Mutations in a nanobody designed against the ribonuclease P protein component

The starting design is a nanobody whose three binding loops, CDR1 to CDR3, rest on the strands and a neighbouring helix of the ribonuclease P protein component from Bacteroidota. Every structure and effect described here is a prediction, and none comes from measurement.

Target sequence: MSQTFQKTEILKSKTVFGELVQKGASTKKHPFVLLWKKMENSQEFPIRIAFSVSKKRFPLAVDRNAMKRKIREIYRLNKNNWYAKLDANYAVLLIYTSNEKRKTAEMETQLKKVFDLFLSHAEPNC

Starting nanobody: QVQLVESGGGSVQAGGSLRLSCAASGNTDDVALMGWFRQAPGKEREGVAALFDAVGATYYADSVKGRFTVSLDNAKNTVYLQMNSLKPEDTALYYCAARRDYTGGSMLDPSSYDYWGQGTQVTVSA

A model of the two together, with the target as the first chain:
Amino acid sequence: MSQTFQKTEILKSKTVFGELVQKGASTKKHPFVLLWKKMENSQEFPIRIAFSVSKKRFPLAVDRNAMKRKIREIYRLNKNNWYAKLDANYAVLLIYTSNEKRKTAEMETQLKKVFDLFLSHAEPNC
Amino acid sequence: QVQLVESGGGSVQAGGSLRLSCAASGNTDDVALMGWFRQAPGKEREGVAALFDAVGATYYADSVKGRFTVSLDNAKNTVYLQMNSLKPEDTALYYCAARRDYTGGSMLDPSSYDYWGQGTQVTVSA
Repeated sequence: MSQTFQKTEILKSKTVFGELVQKGASTKKHPFVLLWKKMENSQEFPIRIAFSVSKKRFPLAVDRNAMKRKIREIYRLNKNNWYAKLDANYAVLLIYTSNEKRKTAEMETQLKKVFDLFLSHAEPNC
Repeated sequence: QVQLVESGGGSVQAGGSLRLSCAASGNTDDVALMGWFRQAPGKEREGVAALFDAVGATYYADSVKGRFTVSLDNAKNTVYLQMNSLKPEDTALYYCAARRDYTGGSMLDPSSYDYWGQGTQVTVSA
């Protein structure tokens, strides 16, 4: 699969965001919180994802956007390994919860860990 | 392992106020959600309030909305429950609980929480 991050991989639905916050499953590996919901709808890719960085922790929009781009790039380079392990479709919200900037290698390690937990909970026999 | 210790329970007359505290210790870095539950004699444990700090969301049982407020002091790893306008039907053993990973269920479903305190008694006299 291509490593490009396509528009059909982006979670944009306001209704699904609300469902994730109210009823979504969750797991955490500091500095990441991952919420997910299994989707019944057909999707081109197994995951539709959104990325969030707290205004409370990063008041300047330029800092939040820089952090989001870094997290999105790590996701883009790793997503196909995770997609290959999924048999169902999911909506995912990935939240950065630290008030500190971190090196890319540390963030990648923890992002891989939180996705491994997601996989084990979402598809425990796969 | 996460340990939770409640305090602040006691006896109060109807219309009064109490503030419960729950100090969390141990491996708390990966706790995603904390909440308050209560159990009156002969009744099932029920959700009262929960806080999901990463998404900035609070959840309340209908019976306590507008009277109870949940909050978090991150520096002290302590969650609070401010209880105002107390009624005799609020009499119960109040538990603090924490959720690390997805376990299924709503934010106020006791079965979705992994760690529990010993409880603190609240008694509201007419």

Numbering is sequential along each chain, with no antibody scheme, and all mutations are in the binder. CDR1 makes backbone hydrogen bonds to target Lys28. In CDR2, Phe52 lies against target Ser26, Val33 and Leu35, and Asp53 pairs with target Arg57. CDR3 runs beside the strand carrying target Ser26. Each mutant is compared with its parent, the best design up to that point.

Mutant 1 combines p.Arg99Leu and p.Tyr102Phe in CDR3. Arg99 hydrogen-bonds to target Ser26, while Tyr102 pairs with that residue's backbone and packs against it and target Ala25 and Trp36. The mutant is predicted to bind far worse. No reliable pose emerges; losing polar groups beside the strand may matter, but neither mutation can be singled out.

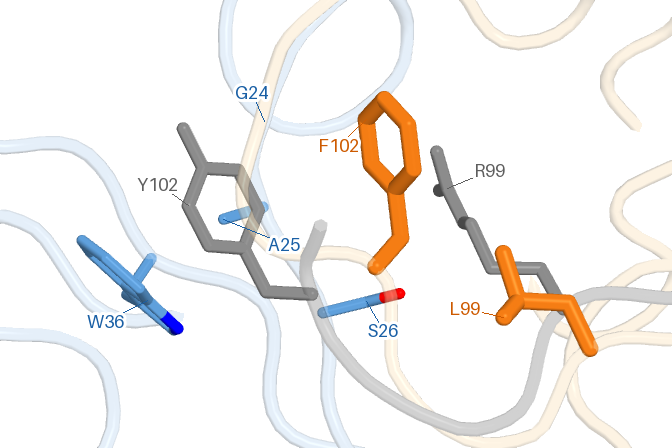
Mutations p.Arg99Leu and p.Tyr102Phe, with old side chains gray, new ones orange, and target Gly24, Ala25, Ser26 and Trp36 blue. In every panel, a dashed line is a polar contact in that particular model; the text goes by what most predictions agree on, which may be fewer bonds.

Mutant 2 places p.Gly56Asp in CDR2, where the glycine has no lasting contact. The mutation is predicted to be helpful and is kept. Asp56 forms a salt bridge with target Lys56, suggesting that this basic loop welcomes more negative charge. Binder Asp101 also gains a hydrogen bond to target His121.

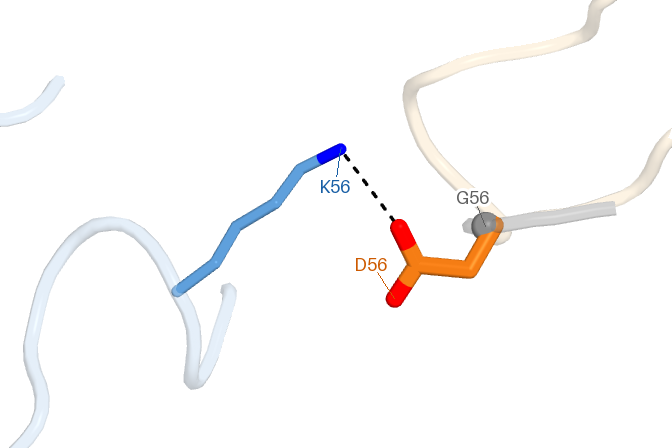
Mutation p.Gly56Asp beside target Lys56.

Mutant 3 carries p.Asp53Thr and p.Asp56Ala. Both aspartates form salt bridges with target Lys56, and Asp53 also with target Arg57. It is expected to be a much weaker binder. Its placement becomes uncertain, plausibly because neutral side chains cannot complement the basic loop.

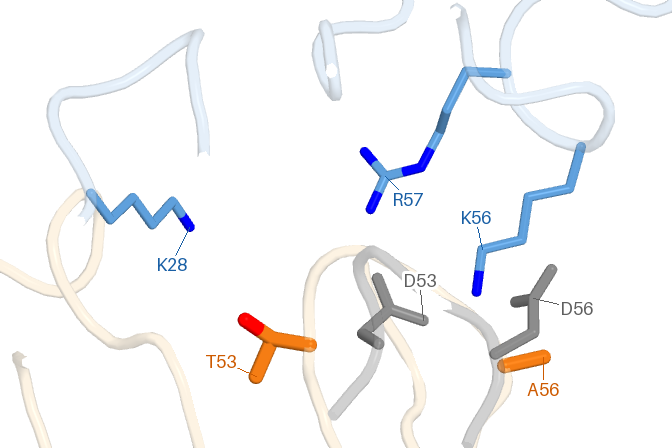
Mutations p.Asp53Thr and p.Asp56Ala laid onto the parent's pose, near target Lys28, Lys56 and Arg57.

Mutant 4 introduces p.Phe52Arg and p.Val55Met in CDR2. Phe52 rests on target Ser26, Val33 and Leu35, and Val55 on target Val21 and Leu35. Predicted to bind better, it becomes the parent. The pose shifts: Arg52 hydrogen-bonds to the backbone of target Val21 and Gly24, and Met55 reaches target Phe17, Val21, Leu93 and Ile95. Polar anchoring and fuller hydrophobic packing together appear to outweigh some lost CDR1 contacts.

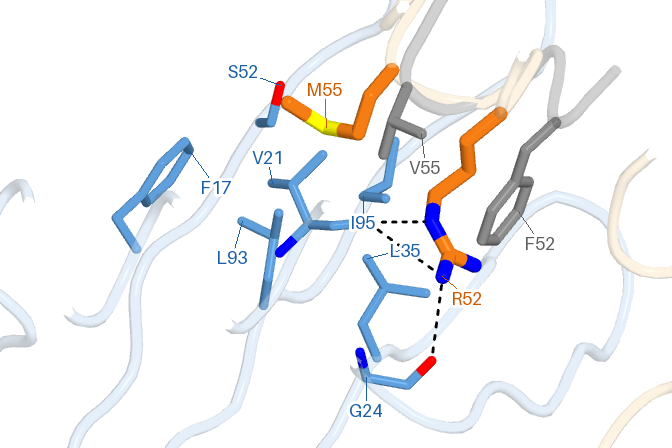
Mutations p.Phe52Arg and p.Val55Met among target Phe17, Val21, Gly24, Leu35, Leu93 and Ile95.

Mutant 5 has p.Arg52Lys and p.Tyr102Ser. Arg52 holds the backbone bonds just described, while Tyr102 bonds to target Ser26 and Thr27 and leans on target Trp36 and His121. The pair is predicted to be very harmful, leaving no dependable pose. Either change could be responsible, since lysine offers fewer hydrogen-bond donors and serine lacks the ring.

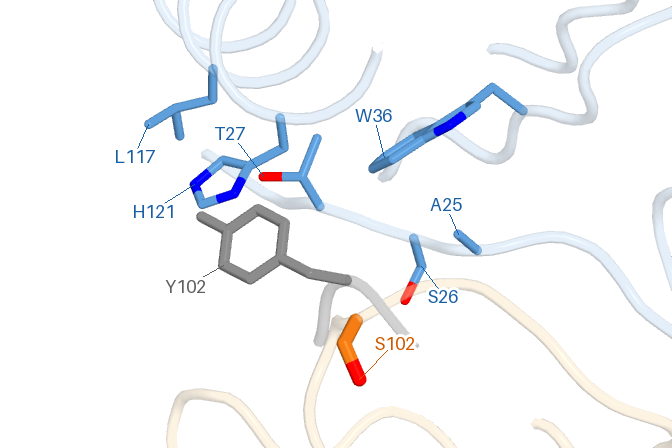
Mutation p.Tyr102Ser laid onto the parent's pose, near target Ser26, Thr27, Trp36 and His121.

Mutant 6 brings together p.Asp29Tyr, p.Met55Leu and p.Tyr59Phe. Asp29 bonds through its backbone to target Lys28, Met55 covers the hydrophobic patch, and Tyr59 touches target Gln22. It is expected to be a stronger binder, and all three mutations carry forward. Tyr29 keeps the backbone bond, Leu55 contacts target Val21, Leu93 and Ile95, and Phe59 adds target Val21. Binder Asp101 gains a salt bridge with target Lys28. Snugger packing around Val21 may contribute, though the credit cannot be divided.

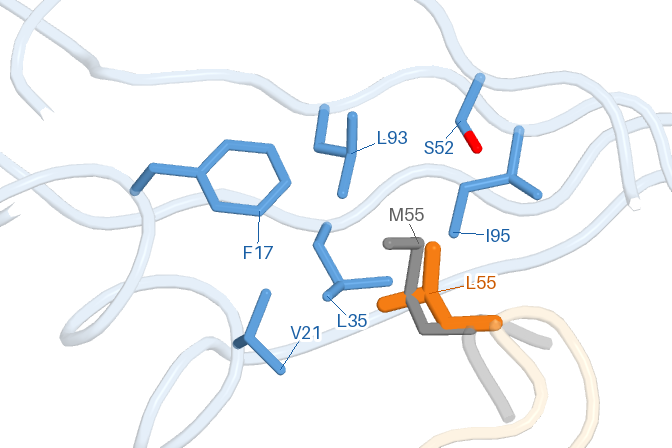
Mutation p.Met55Leu with target Phe17, Val21, Leu35, Leu93 and Ile95.

In mutant 7, p.Asp101Leu replaces the CDR3 partner of target Lys28. Far worse binding is predicted. Leucine only grazes target Ser26 and Thr27, so a nonpolar side chain seems ill suited to this polar spot.

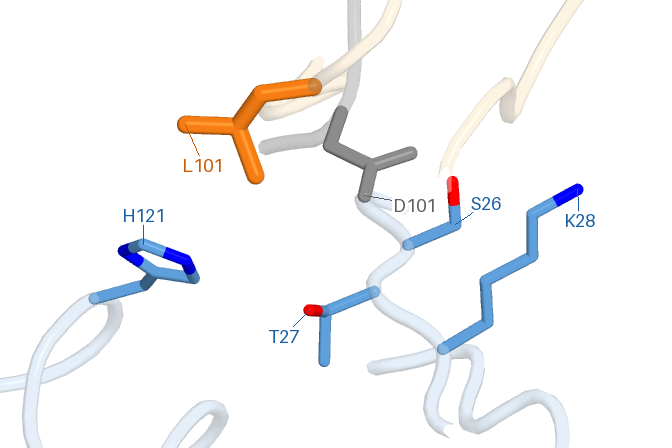
Mutation p.Asp101Leu near target Ser26, Thr27, Lys28 and His121.

Mutant 8 combines p.Ala32His, p.Ala54Trp and p.Leu55Met. Ala32 skims target Ser26 and Lys28, Ala54 sits on target Val33 and Ile95, and Leu55 occupies the hydrophobic patch. The set is predicted to be strongly harmful. All three new residues find contacts, but binder Tyr29, Val31 and Asp101 lose their bonds to target Lys28. Methionine was accommodated earlier, so bulk at 32 or 54 is the likelier cause.

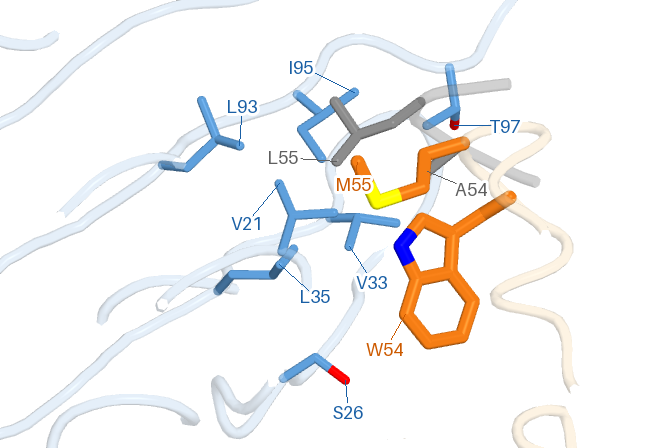
Mutations p.Leu55Met and p.Ala54Trp with target Val21, Ser26, Val33, Leu35, Ile95 and Thr97.

Mutant 9 carries p.Ala32Gly, p.Leu55Tyr and p.Ser106Thr. Of the old residues only Leu55 is well packed; Ala32 is peripheral, and Ser106 brushes target Gln22 and Lys23. The mutant is predicted to bind worse. Tyr55 keeps the patch contacts and adds target Phe17, while binder Tyr102 loses its hydrogen bond to target Thr27. The contacts give no clear explanation.

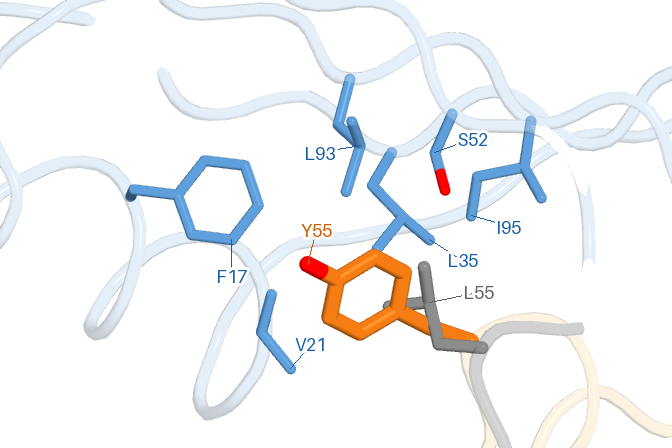
Mutation p.Leu55Tyr among target Phe17, Val21, Leu93 and Ile95.

Mutant 10 has p.Ala57Asp, p.Phe59Tyr and p.Ser106Gly. Phe59 lies against target Val21 and Gln22, and the other two lightly touch the same helix. A much weaker binder is expected. Tyr59 makes no steady contact, and bonds from binder Arg52, Asp101 and Met107 to target Gly24, Lys28 and Gln22, respectively, disappear. A charge beside target Val21 or a looser CDR3 could be to blame.

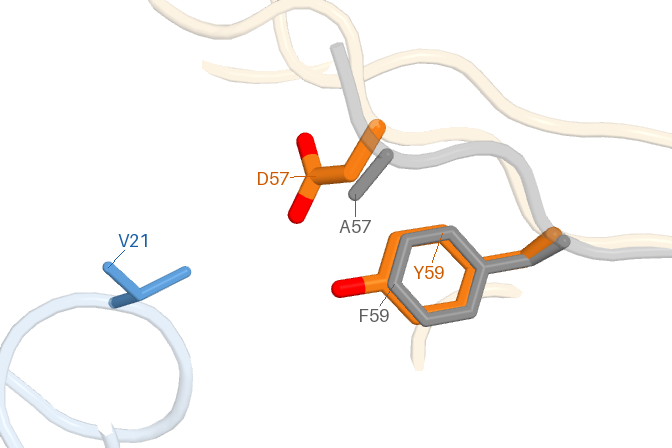
Mutations p.Phe59Tyr and p.Ala57Asp near target Val21, with the parent laid onto the new pose.

Mutant 11 restores three starting residues through p.Leu55Val, p.Asp56Gly and p.Phe59Tyr. The parent's residues contact the hydrophobic patch, target Lys56 and the helix, respectively. The reversions are predicted to be very harmful. In a shifted pose, Val55 reaches only target Val21 and Gly56 has no steady partner, which probably loosens the hold of CDR2.

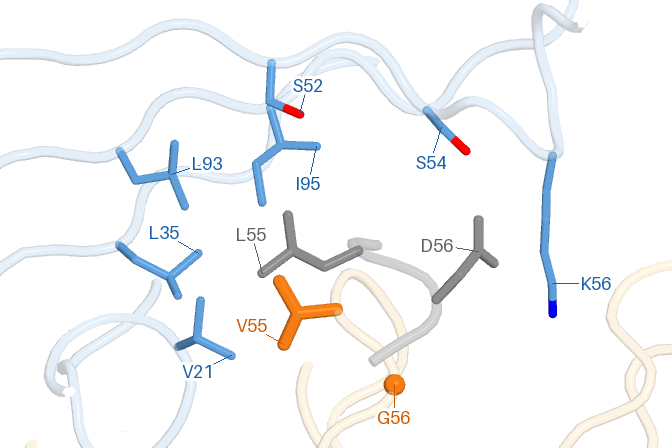
Mutations p.Leu55Val and p.Asp56Gly with target Val21, Lys56, Leu93 and Ile95.

Mutant 12 pairs p.Tyr29Ser with p.Asp101Leu. Both old residues engage target Lys28, through the backbone and a salt bridge respectively. It is predicted to bind far worse and cannot be placed with confidence. Leu101 may suffice to explain this, given mutant 7, leaving the effect of Ser29 unknown.

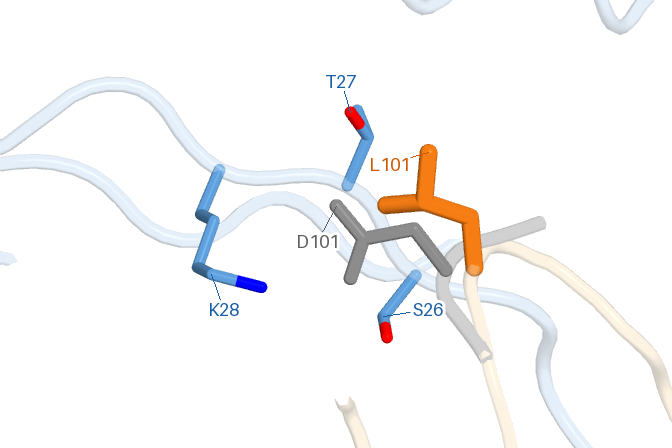
Mutation p.Asp101Leu laid onto the parent's pose, near target Ser26, Thr27 and Lys28.

Mutant 13, p.Thr103Asn, alters a CDR3 residue that just reaches target Gly24, Ala25 and Ser26. It is predicted to be harmless but no gain, so the parent stays. Asparagine is equally peripheral. Binder Asp101 trades its salt bridge for packing against target Lys28, suggesting some latitude in that pairing.

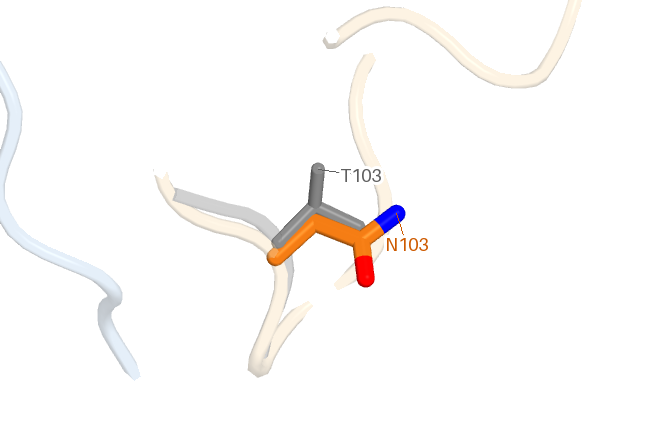
Mutation p.Thr103Asn, with no target residue close enough to draw.

Mutant 14 introduces p.Gly105Pro and p.Ser106Gly. Gly105 bonds backbone to backbone with target Lys23, while Ser106 makes only glancing contact. It is expected to be a far weaker binder, and no convincing pose appears. Proline lacks an amide hydrogen and restricts the backbone, which could break the pairing, although it is not tested alone.

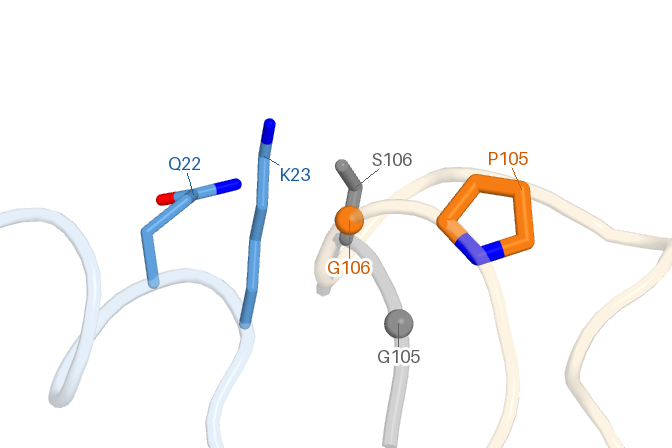
Mutations p.Gly105Pro and p.Ser106Gly laid onto the parent's pose, beside target Gln22 and Lys23.

Mutant 15 makes p.Gly104Ser, at a residue in faint contact with target Lys23, Gly24 and Ala25. Predicted binding is about the same, and the parent is retained. Serine settles against target Ala25, apparently adding little.

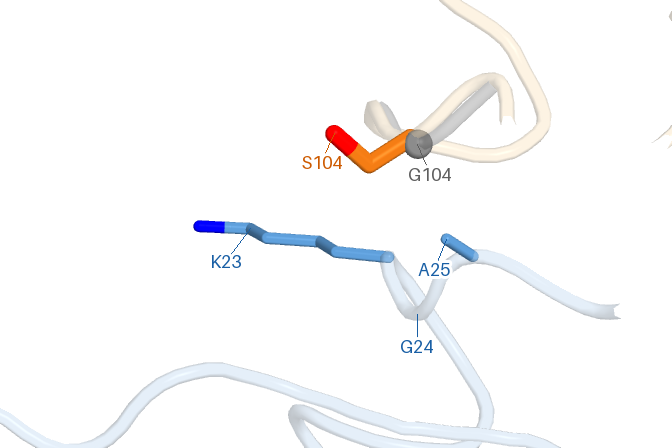
Mutation p.Gly104Ser beside target Lys23, Gly24 and Ala25.

In mutant 16, p.Leu55Thr replaces the side chain lying on target Val21, Leu93 and Ile95. The change is predicted to be very harmful. Threonine touches target Val21 and bonds to its backbone, but loses the other two as the pose shifts. It is probably too short and polar for the patch.

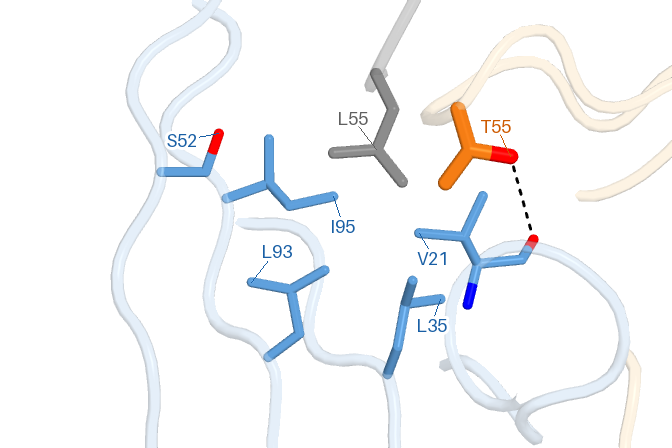
Mutation p.Leu55Thr with target Val21, Leu35, Leu93 and Ile95.

The best design overall is mutant 6, carrying p.Asp29Tyr, p.Phe52Arg, p.Val55Leu, p.Gly56Asp and p.Tyr59Phe relative to the start. It is predicted to bind far better than the starting design, with a confidently modelled interface.

Final nanobody: QVQLVESGGGSVQAGGSLRLSCAASGNTYDVALMGWFRQAPGKEREGVAALRDALDATFYADSVKGRFTVSLDNAKNTVYLQMNSLKPEDTALYYCAARRDYTGGSMLDPSSYDYWGQGTQVTVSA

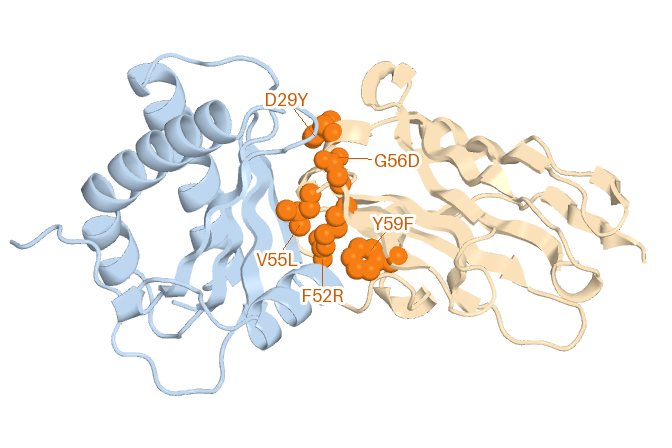
The whole final complex, with the target pale blue, the binder pale orange and side chains that differ from the start as orange spheres.

The predictions favor a CDR2 that matches three neighbouring surfaces. Position 55 needs a hydrophobic side chain such as leucine, long enough to span target Val21, Leu93 and Ile95, with a small Ala54 and an aromatic Phe59 nearby. Arginine at 52 supplies hydrogen bonds to the target backbone at the helix end, and aspartates at 53 and 56 suit the basic loop. Elsewhere they favor Asp101 and the CDR1 backbone around target Lys28, Tyr102 against the strand and target Trp36, and backbone bonds from Gly105 and Met107 to the helix. Binder positions 103 and 104 tolerate the modest changes tried.

The clearest things to avoid are a short polar residue at 55 and leucine at 101. Combined mutants also caution against bulk at 32 and 54, charge at 57, proline at 105, removing both CDR2 aspartates, and replacing Arg99 or Tyr102.